# Mutating a helical minibinder against a DUF1573 protein

The target was a DUF1573 domain-containing protein from Cytophagales.

Target sequence: MKKVLFTFLISLFALAVNAQDAAGPVITFAENTYEFGDIHQGDVVEHTFKFTNTGDAPLVVTNVTTTCGCTAPKWPKEPIAPGDEGQILVKFNSRGKRGVQNKPITVYSNAKSTTRISITTNVLVDNN

Starting binder, 64 residues: SMVDRAIRETADRIRRLFARLSELQERLEEGDEGVREEIERTKRRIRFLRSVLKALVAILVAMQ

Predicted complex (target, then binder):
Amino acid sequence: MKKVLFTFLISLFALAVNAQDAAGPVITFAENTYEFGDIHQGDVVEHTFKFTNTGDAPLVVTNVTTTCGCTAPKWPKEPIAPGDEGQILVKFNSRGKRGVQNKPITVYSNAKSTTRISITTNVLVDNN
Amino acid sequence: SMVDRAIRETADRIRRLFARLSELQERLEEGDEGVREEIERTKRRIRFLRSVLKALVAILVAMQ
């Protein structure tokens, strides 16, 4: 049983090596950065990042992470066929924030590279 | 297909492990030092399942 599993895994590796000439899944974003501009502290703003699987194999997004809980991403759980589009919704809560904010967002998938997108904004604080 | 189901199930398991990792990291930030080993185990499991996911997608492509 272990020898059969090992032989199967070796065969999978050989197939993957031969497919190195193919692109595999590729996640391509229409835009990598979105600027909200000036917002007021306490505002909740959102933006949708569109991407395309520009590769030749199914693309699976496995996680989307941010540097703080103030940013709440949503992403498709279903595999995305070659040529198909997907979306990542990003919400930013500016409560307790001030000034220029640059929030990187890391997109994990089965594509070769981890993709980074970001939002930027300037959080205004009312002094009156 | 069975491979399609395995892909979806593996991706779901990875997602749940990322959620667990986030919970454990919050506990660590709150001072629970006892979770450090579980954090590392969870990271290792995620890495392993990501490799499994890549293999499953390669199988699916080969079947086409």

The site on the target combined strand residues (T62, N63, Y108, S109) with loop residues (A57, P58, V60, V61, K77 to P79, N110 to K112). All structures and binding effects here were inferred by computation, not observed. Each variant was made from the baseline, the best design up to that point, and compared with it.

## I14->V

Binder I14, in helix 1, rested against target T62. I14->V was likely a large setback. No reliable binding pose emerged, suggesting that valine, one carbon smaller, left the packing against T62 incomplete.

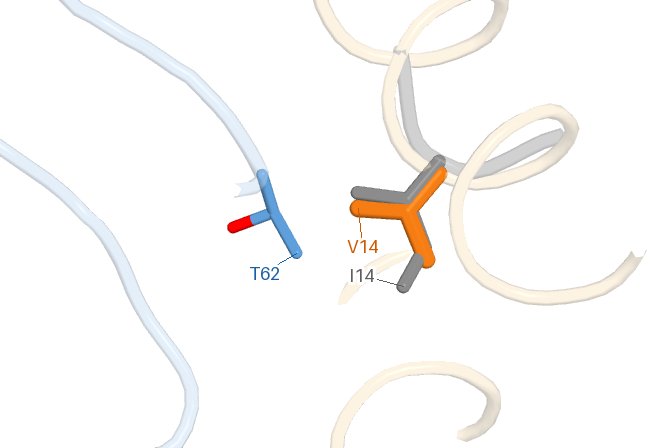
I14->V is shown beside target T62, with the old side chain gray, the new one orange and the target blue. Dashes in these pictures mark polar contacts in a single prediction; the text counts only contacts that most of the models share.

## R8->E + R15->D

In helix 1, R8 formed a salt bridge with target E78 and touched P79, while R15 leaned on target K77. This variant was predicted to bind worse. The binder shifted pose, with D15 hydrogen-bonding to target N63 and E8 making no lasting contact. Repulsion between E8 and target E78 may have contributed.

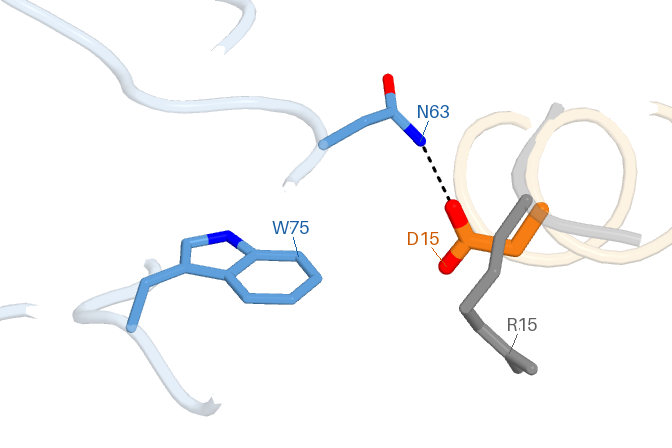
R15->D is shown with target N63 and W75, the old binder overlaid on the new pose.

## A11->V

A11 in helix 1 only grazed target V60. The predicted affinity with A11->V trailed the baseline's by far. The binder could not be placed with confidence, perhaps because a branched side chain needed more room than this spot offered.

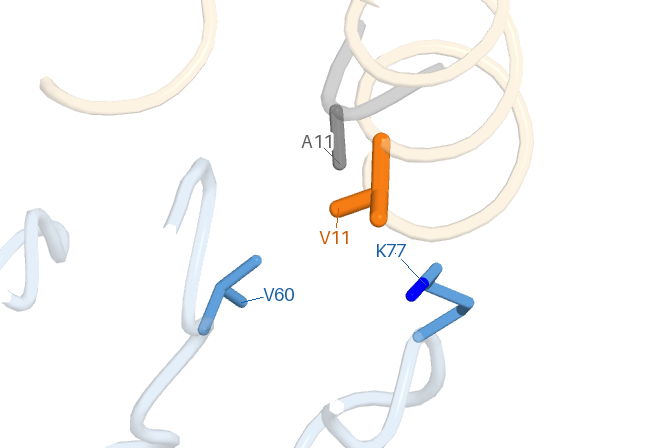
A11->V is shown with target V60 and K77.

## S22->G + K54->N

S22 in helix 1 had no stable target contact, and K54 in helix 2 lay against target N110. With both mutated, binding was expected to decrease. G22 stayed out of contact, N54 only brushed N110, and binder R8 came off target P79. Shorter reach at 54 or glycine's tendency to loosen helices could have been responsible.

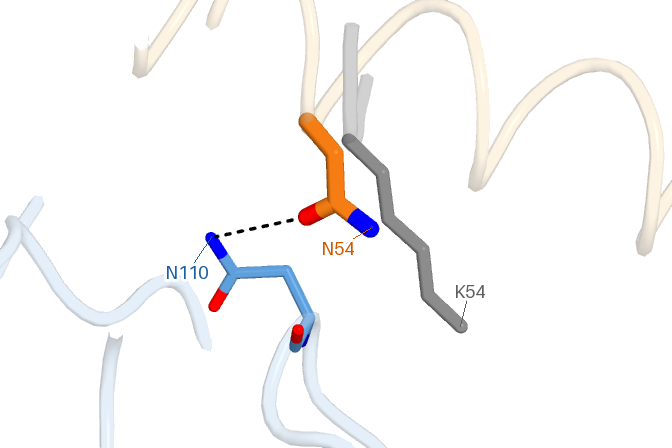
K54->N is shown beside target N110.

## R8->I + R15->I

Binder R8 engaged target E78 and P79, and R15 met target K77. Changing both to isoleucine was likely a major setback. No dependable pose was found, plausibly because isoleucine lacks arginine's reach and polar groups.

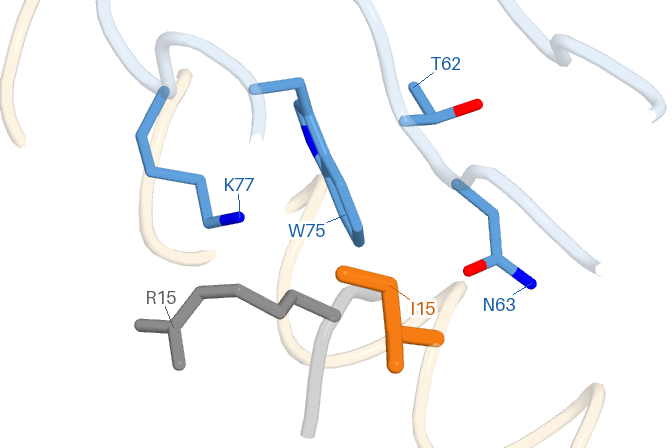
R15->I is shown with target T62, N63, W75 and K77.

## A55->I

A55 in helix 2 had no consistent contact with the target. The A55->I variant was modelled as binding much worse. It had no well-defined pose, a result the contacts did not explain.

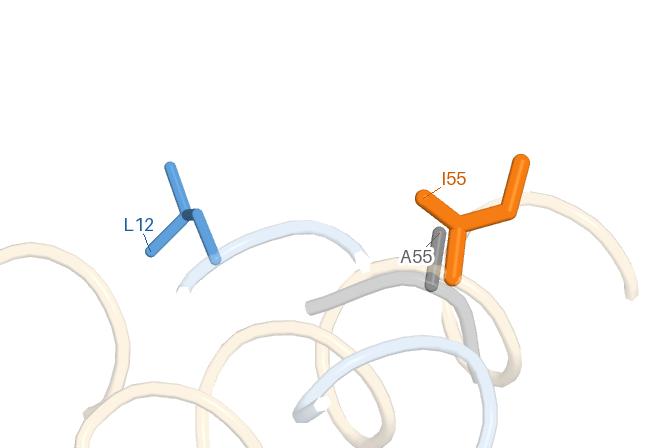
A55->I is shown with target L12.

## R50->D + L53->R

In helix 2, R50 hydrogen-bonded to the backbone of target S109, and L53 sat against target V60 and N110. The pair's computed affinity fell far short of the baseline's. No credible pose remained. Aspartate cannot donate arginine's hydrogen bond, and a charge beside nonpolar V60 may also have been costly.

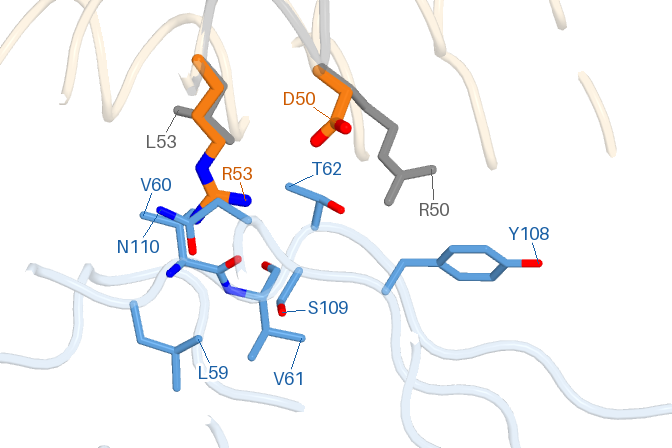
R50->D + L53->R is overlaid on the earlier pose, near target V60, T62, S109 and N110.

## K54->R + I59->L

Binder K54 touched target N110, while I59, also in helix 2, had no regular partner on the target. Binding was expected to increase greatly, and this variant became the baseline. R54 kept the packing and added hydrogen bonds to the backbone of target N110 and A111, while binder F18 gained contact with target T62. L59 stayed off the interface. Arginine's broad, donor-rich tip therefore seemed the likelier cause, although neither mutation was tried alone.

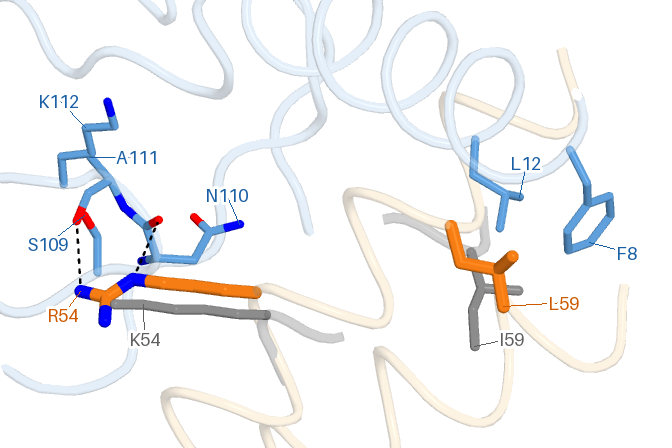
K54->R + I59->L is shown with target F8, L12 and S109 to K112.

## R15->D + L60->I

In the new baseline, R15 hydrogen-bonded to the backbone of target V61 and K77 and lay against T62 and K77. L60 in helix 2 skimmed target P58. R15->D + L60->I was likely a large setback. The pose became uncertain, possibly because aspartate could not replace those backbone bonds.

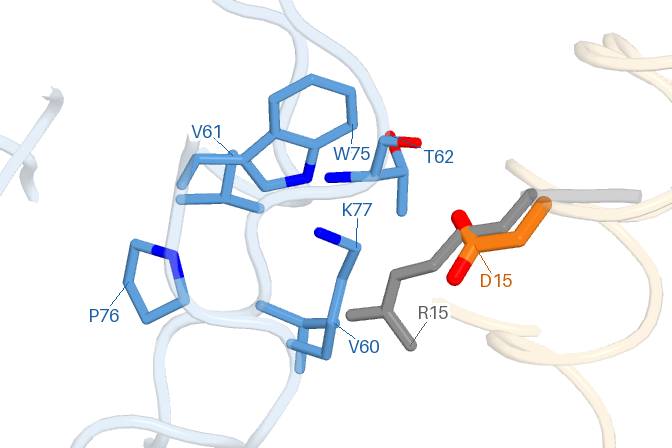
R15->D is overlaid on the earlier pose, near target V61, T62, W75 and K77.

## R50->H

Binder R50 hydrogen-bonded to the backbone of target S109. The R50->H variant was predicted to bind much better and became the baseline, retaining R54 and L59. H50 both hydrogen-bonded to target T62 and nestled against it. A compact polar ring probably suited threonine's hydroxyl and methyl groups, with less flexibility to lose than arginine.

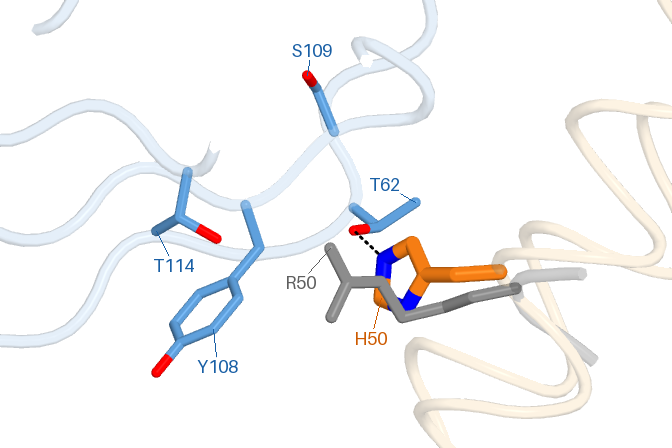
R50->H is shown with target T62, Y108, S109 and T114.

## R54->M

Binder R54 lay along target N110 and bonded to the backbone of N110 and A111. The modelled affinity with R54->M was far below the baseline's. M54 hardly reached N110, and binder R8 lost its salt bridge to target E78. Methionine is long but donates no side-chain hydrogen bonds, so length alone appeared insufficient.

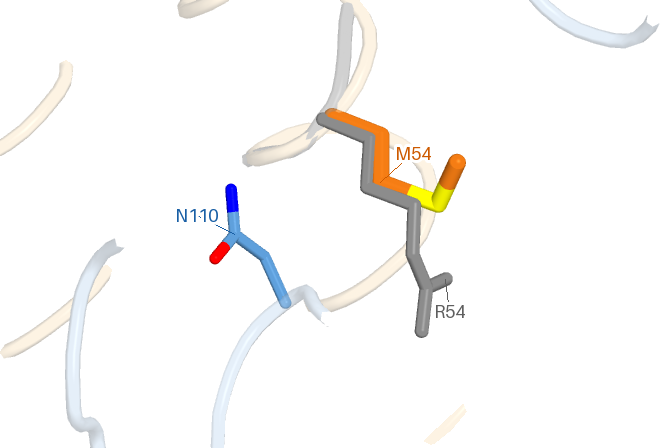
R54->M is shown beside target N110, the old binder overlaid on the new pose.

## R15->K

Binder R15 bridged the backbone of target V61 and K77 and touched T62. With R15->K, binding was expected to drop sharply. K15 settled against target W75 instead. Binder V61 gained contact with target P58, but R54 lost its bond to target N110. Since the charge was preserved, arginine's forked hydrogen-bonding group was probably what mattered.

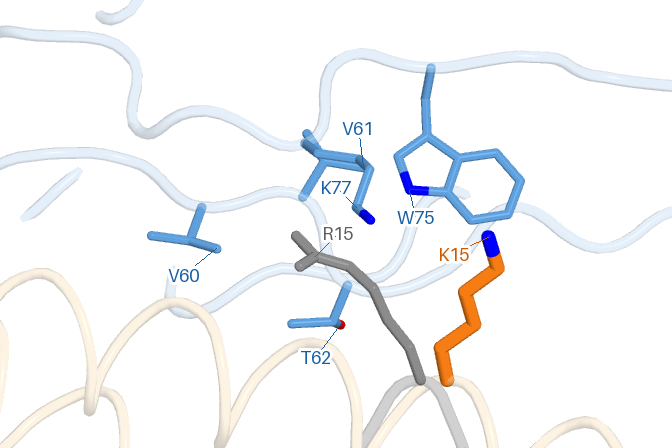
R15->K is shown with target V60, V61, T62, W75 and K77.

## H50->L + V57->N

In helix 2, H50 bonded to target T62 and V57 rested on target P58. H50->L + V57->N was likely a severe setback. No trustworthy pose resulted. Losing the hydrogen bond, putting a polar amide against proline, or both could account for it.

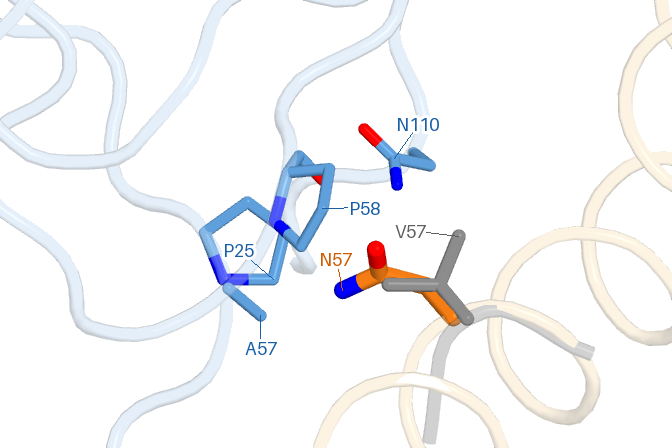
V57->N is overlaid on the earlier pose, near target P25, A57, P58 and N110.

## H50->L + L53->Y

Binder H50 engaged target T62, and L53 covered target V60 and N110. This variant was computed to bind much worse. Its placement was unresolved. Leucine again removed the polar ring, and tyrosine may have been too bulky, but the effects could not be separated.

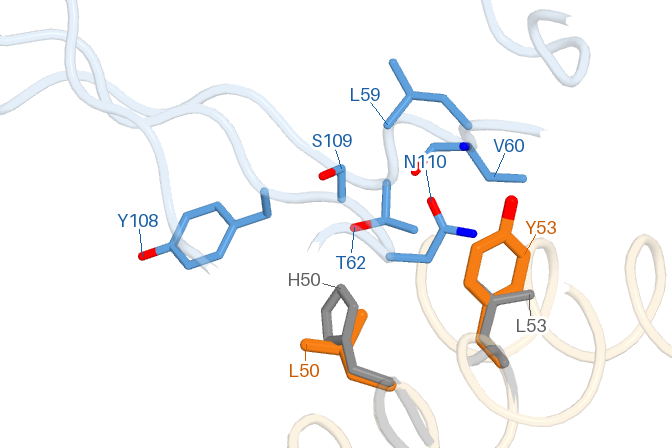
H50->L + L53->Y is overlaid on the earlier pose, near target V60, T62, Y108 and N110.

## I14->L + R54->H

Binder I14 touched target T62, and R54 held the backbone of target N110 and A111. The variant's predicted affinity lagged far behind the baseline's. L14 still met T62, but H54 only grazed N110, and binder R15 lost its bond to target V61. Histidine was probably too short, though leucine's different shape may have contributed.

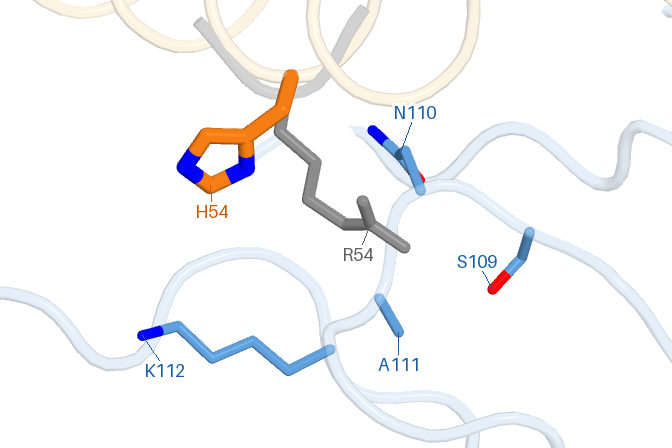
R54->H is shown with target S109, N110, A111 and K112.

## I14->M + L60->K

Binder I14 sat against target T62, while L60 lightly touched target P58. With these mutations, binding was expected to fall steeply. No clear pose was obtained. Flexible methionine may have packed less well than isoleucine, or lysine may have suited the nonpolar proline poorly.

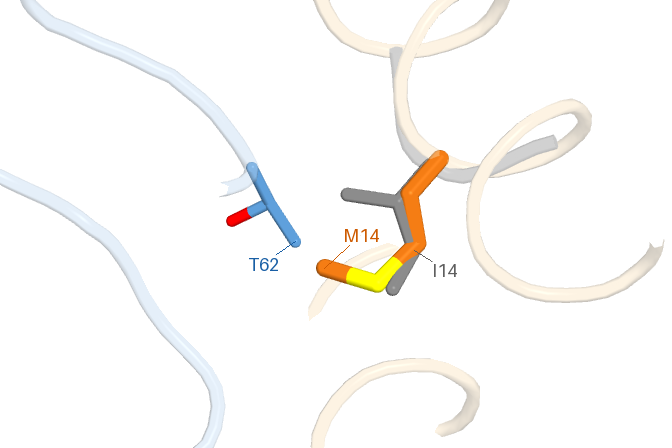
I14->M is overlaid on the earlier pose, beside target T62.

## F18->W

F18 in helix 1 lay against target N63 and Y108. F18->W was likely a setback. W18 kept both partners, so the contacts gave no clear reason. The larger ring may simply have fitted less neatly.

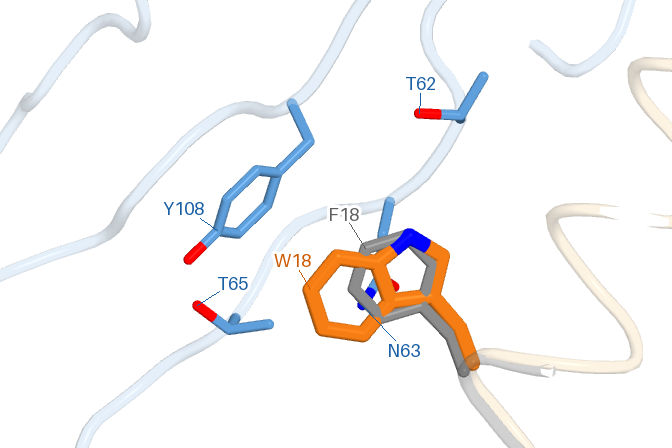
F18->W is shown with target T62, N63, T65 and Y108.

## R15->K + L60->N

Binder R15 bonded to the backbone of target V61 and K77, and L60 brushed target P58. The variant was predicted to bind much worse. K15 only skimmed target T62 and K77, and N60 had no lasting contact. Binder R8 lost its salt bridge to target E78, and R54 its bond to target N110. R15->K had been damaging alone and could have sufficed here.

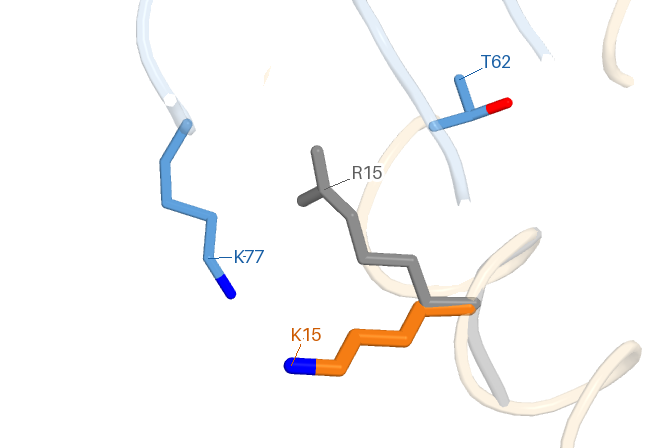
R15->K is shown with target T62 and K77, the old binder overlaid on the new pose.

## Final design: R50->H + K54->R + I59->L

The best design carried these three mutations. It had a confidently modelled interface and was predicted to bind far better than the starting binder.

Final sequence: SMVDRAIRETADRIRRLFARLSELQERLEEGDEGVREEIERTKRRIRFLHSVLRALVALLVAMQ

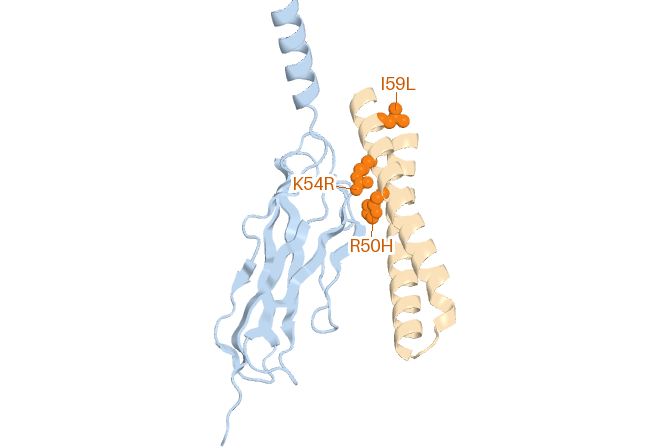
The whole final complex is shown with the target pale blue, the binder pale orange and the mutated side chains as orange spheres.

## What this target wants from a binder

The predictions favored arginines that hydrogen-bonded to the backbone of the target's loops: binder R15 to V61 and K77, and binder R54 to N110 and A111. They also favored a compact polar ring, H50, against target T62, with binder I14 sharing that residue. Binder R8 supplied a salt bridge to target E78, though it was never mutated alone.

The favored packing came from binder F18 on target N63 and Y108, and from aliphatic side chains along helix 2: L53 on target V60 and N110, V57 on target P58, and V61 on target A57.

The predictions disfavored lysine at binder position 15, methionine at 54, valine at 14, and the larger side chains tried at 11, 18 and 55. Paired mutations argued, less directly, against short side chains at 54, aspartate or leucine at 50, charge or bulk at 53, and a polar residue at 57.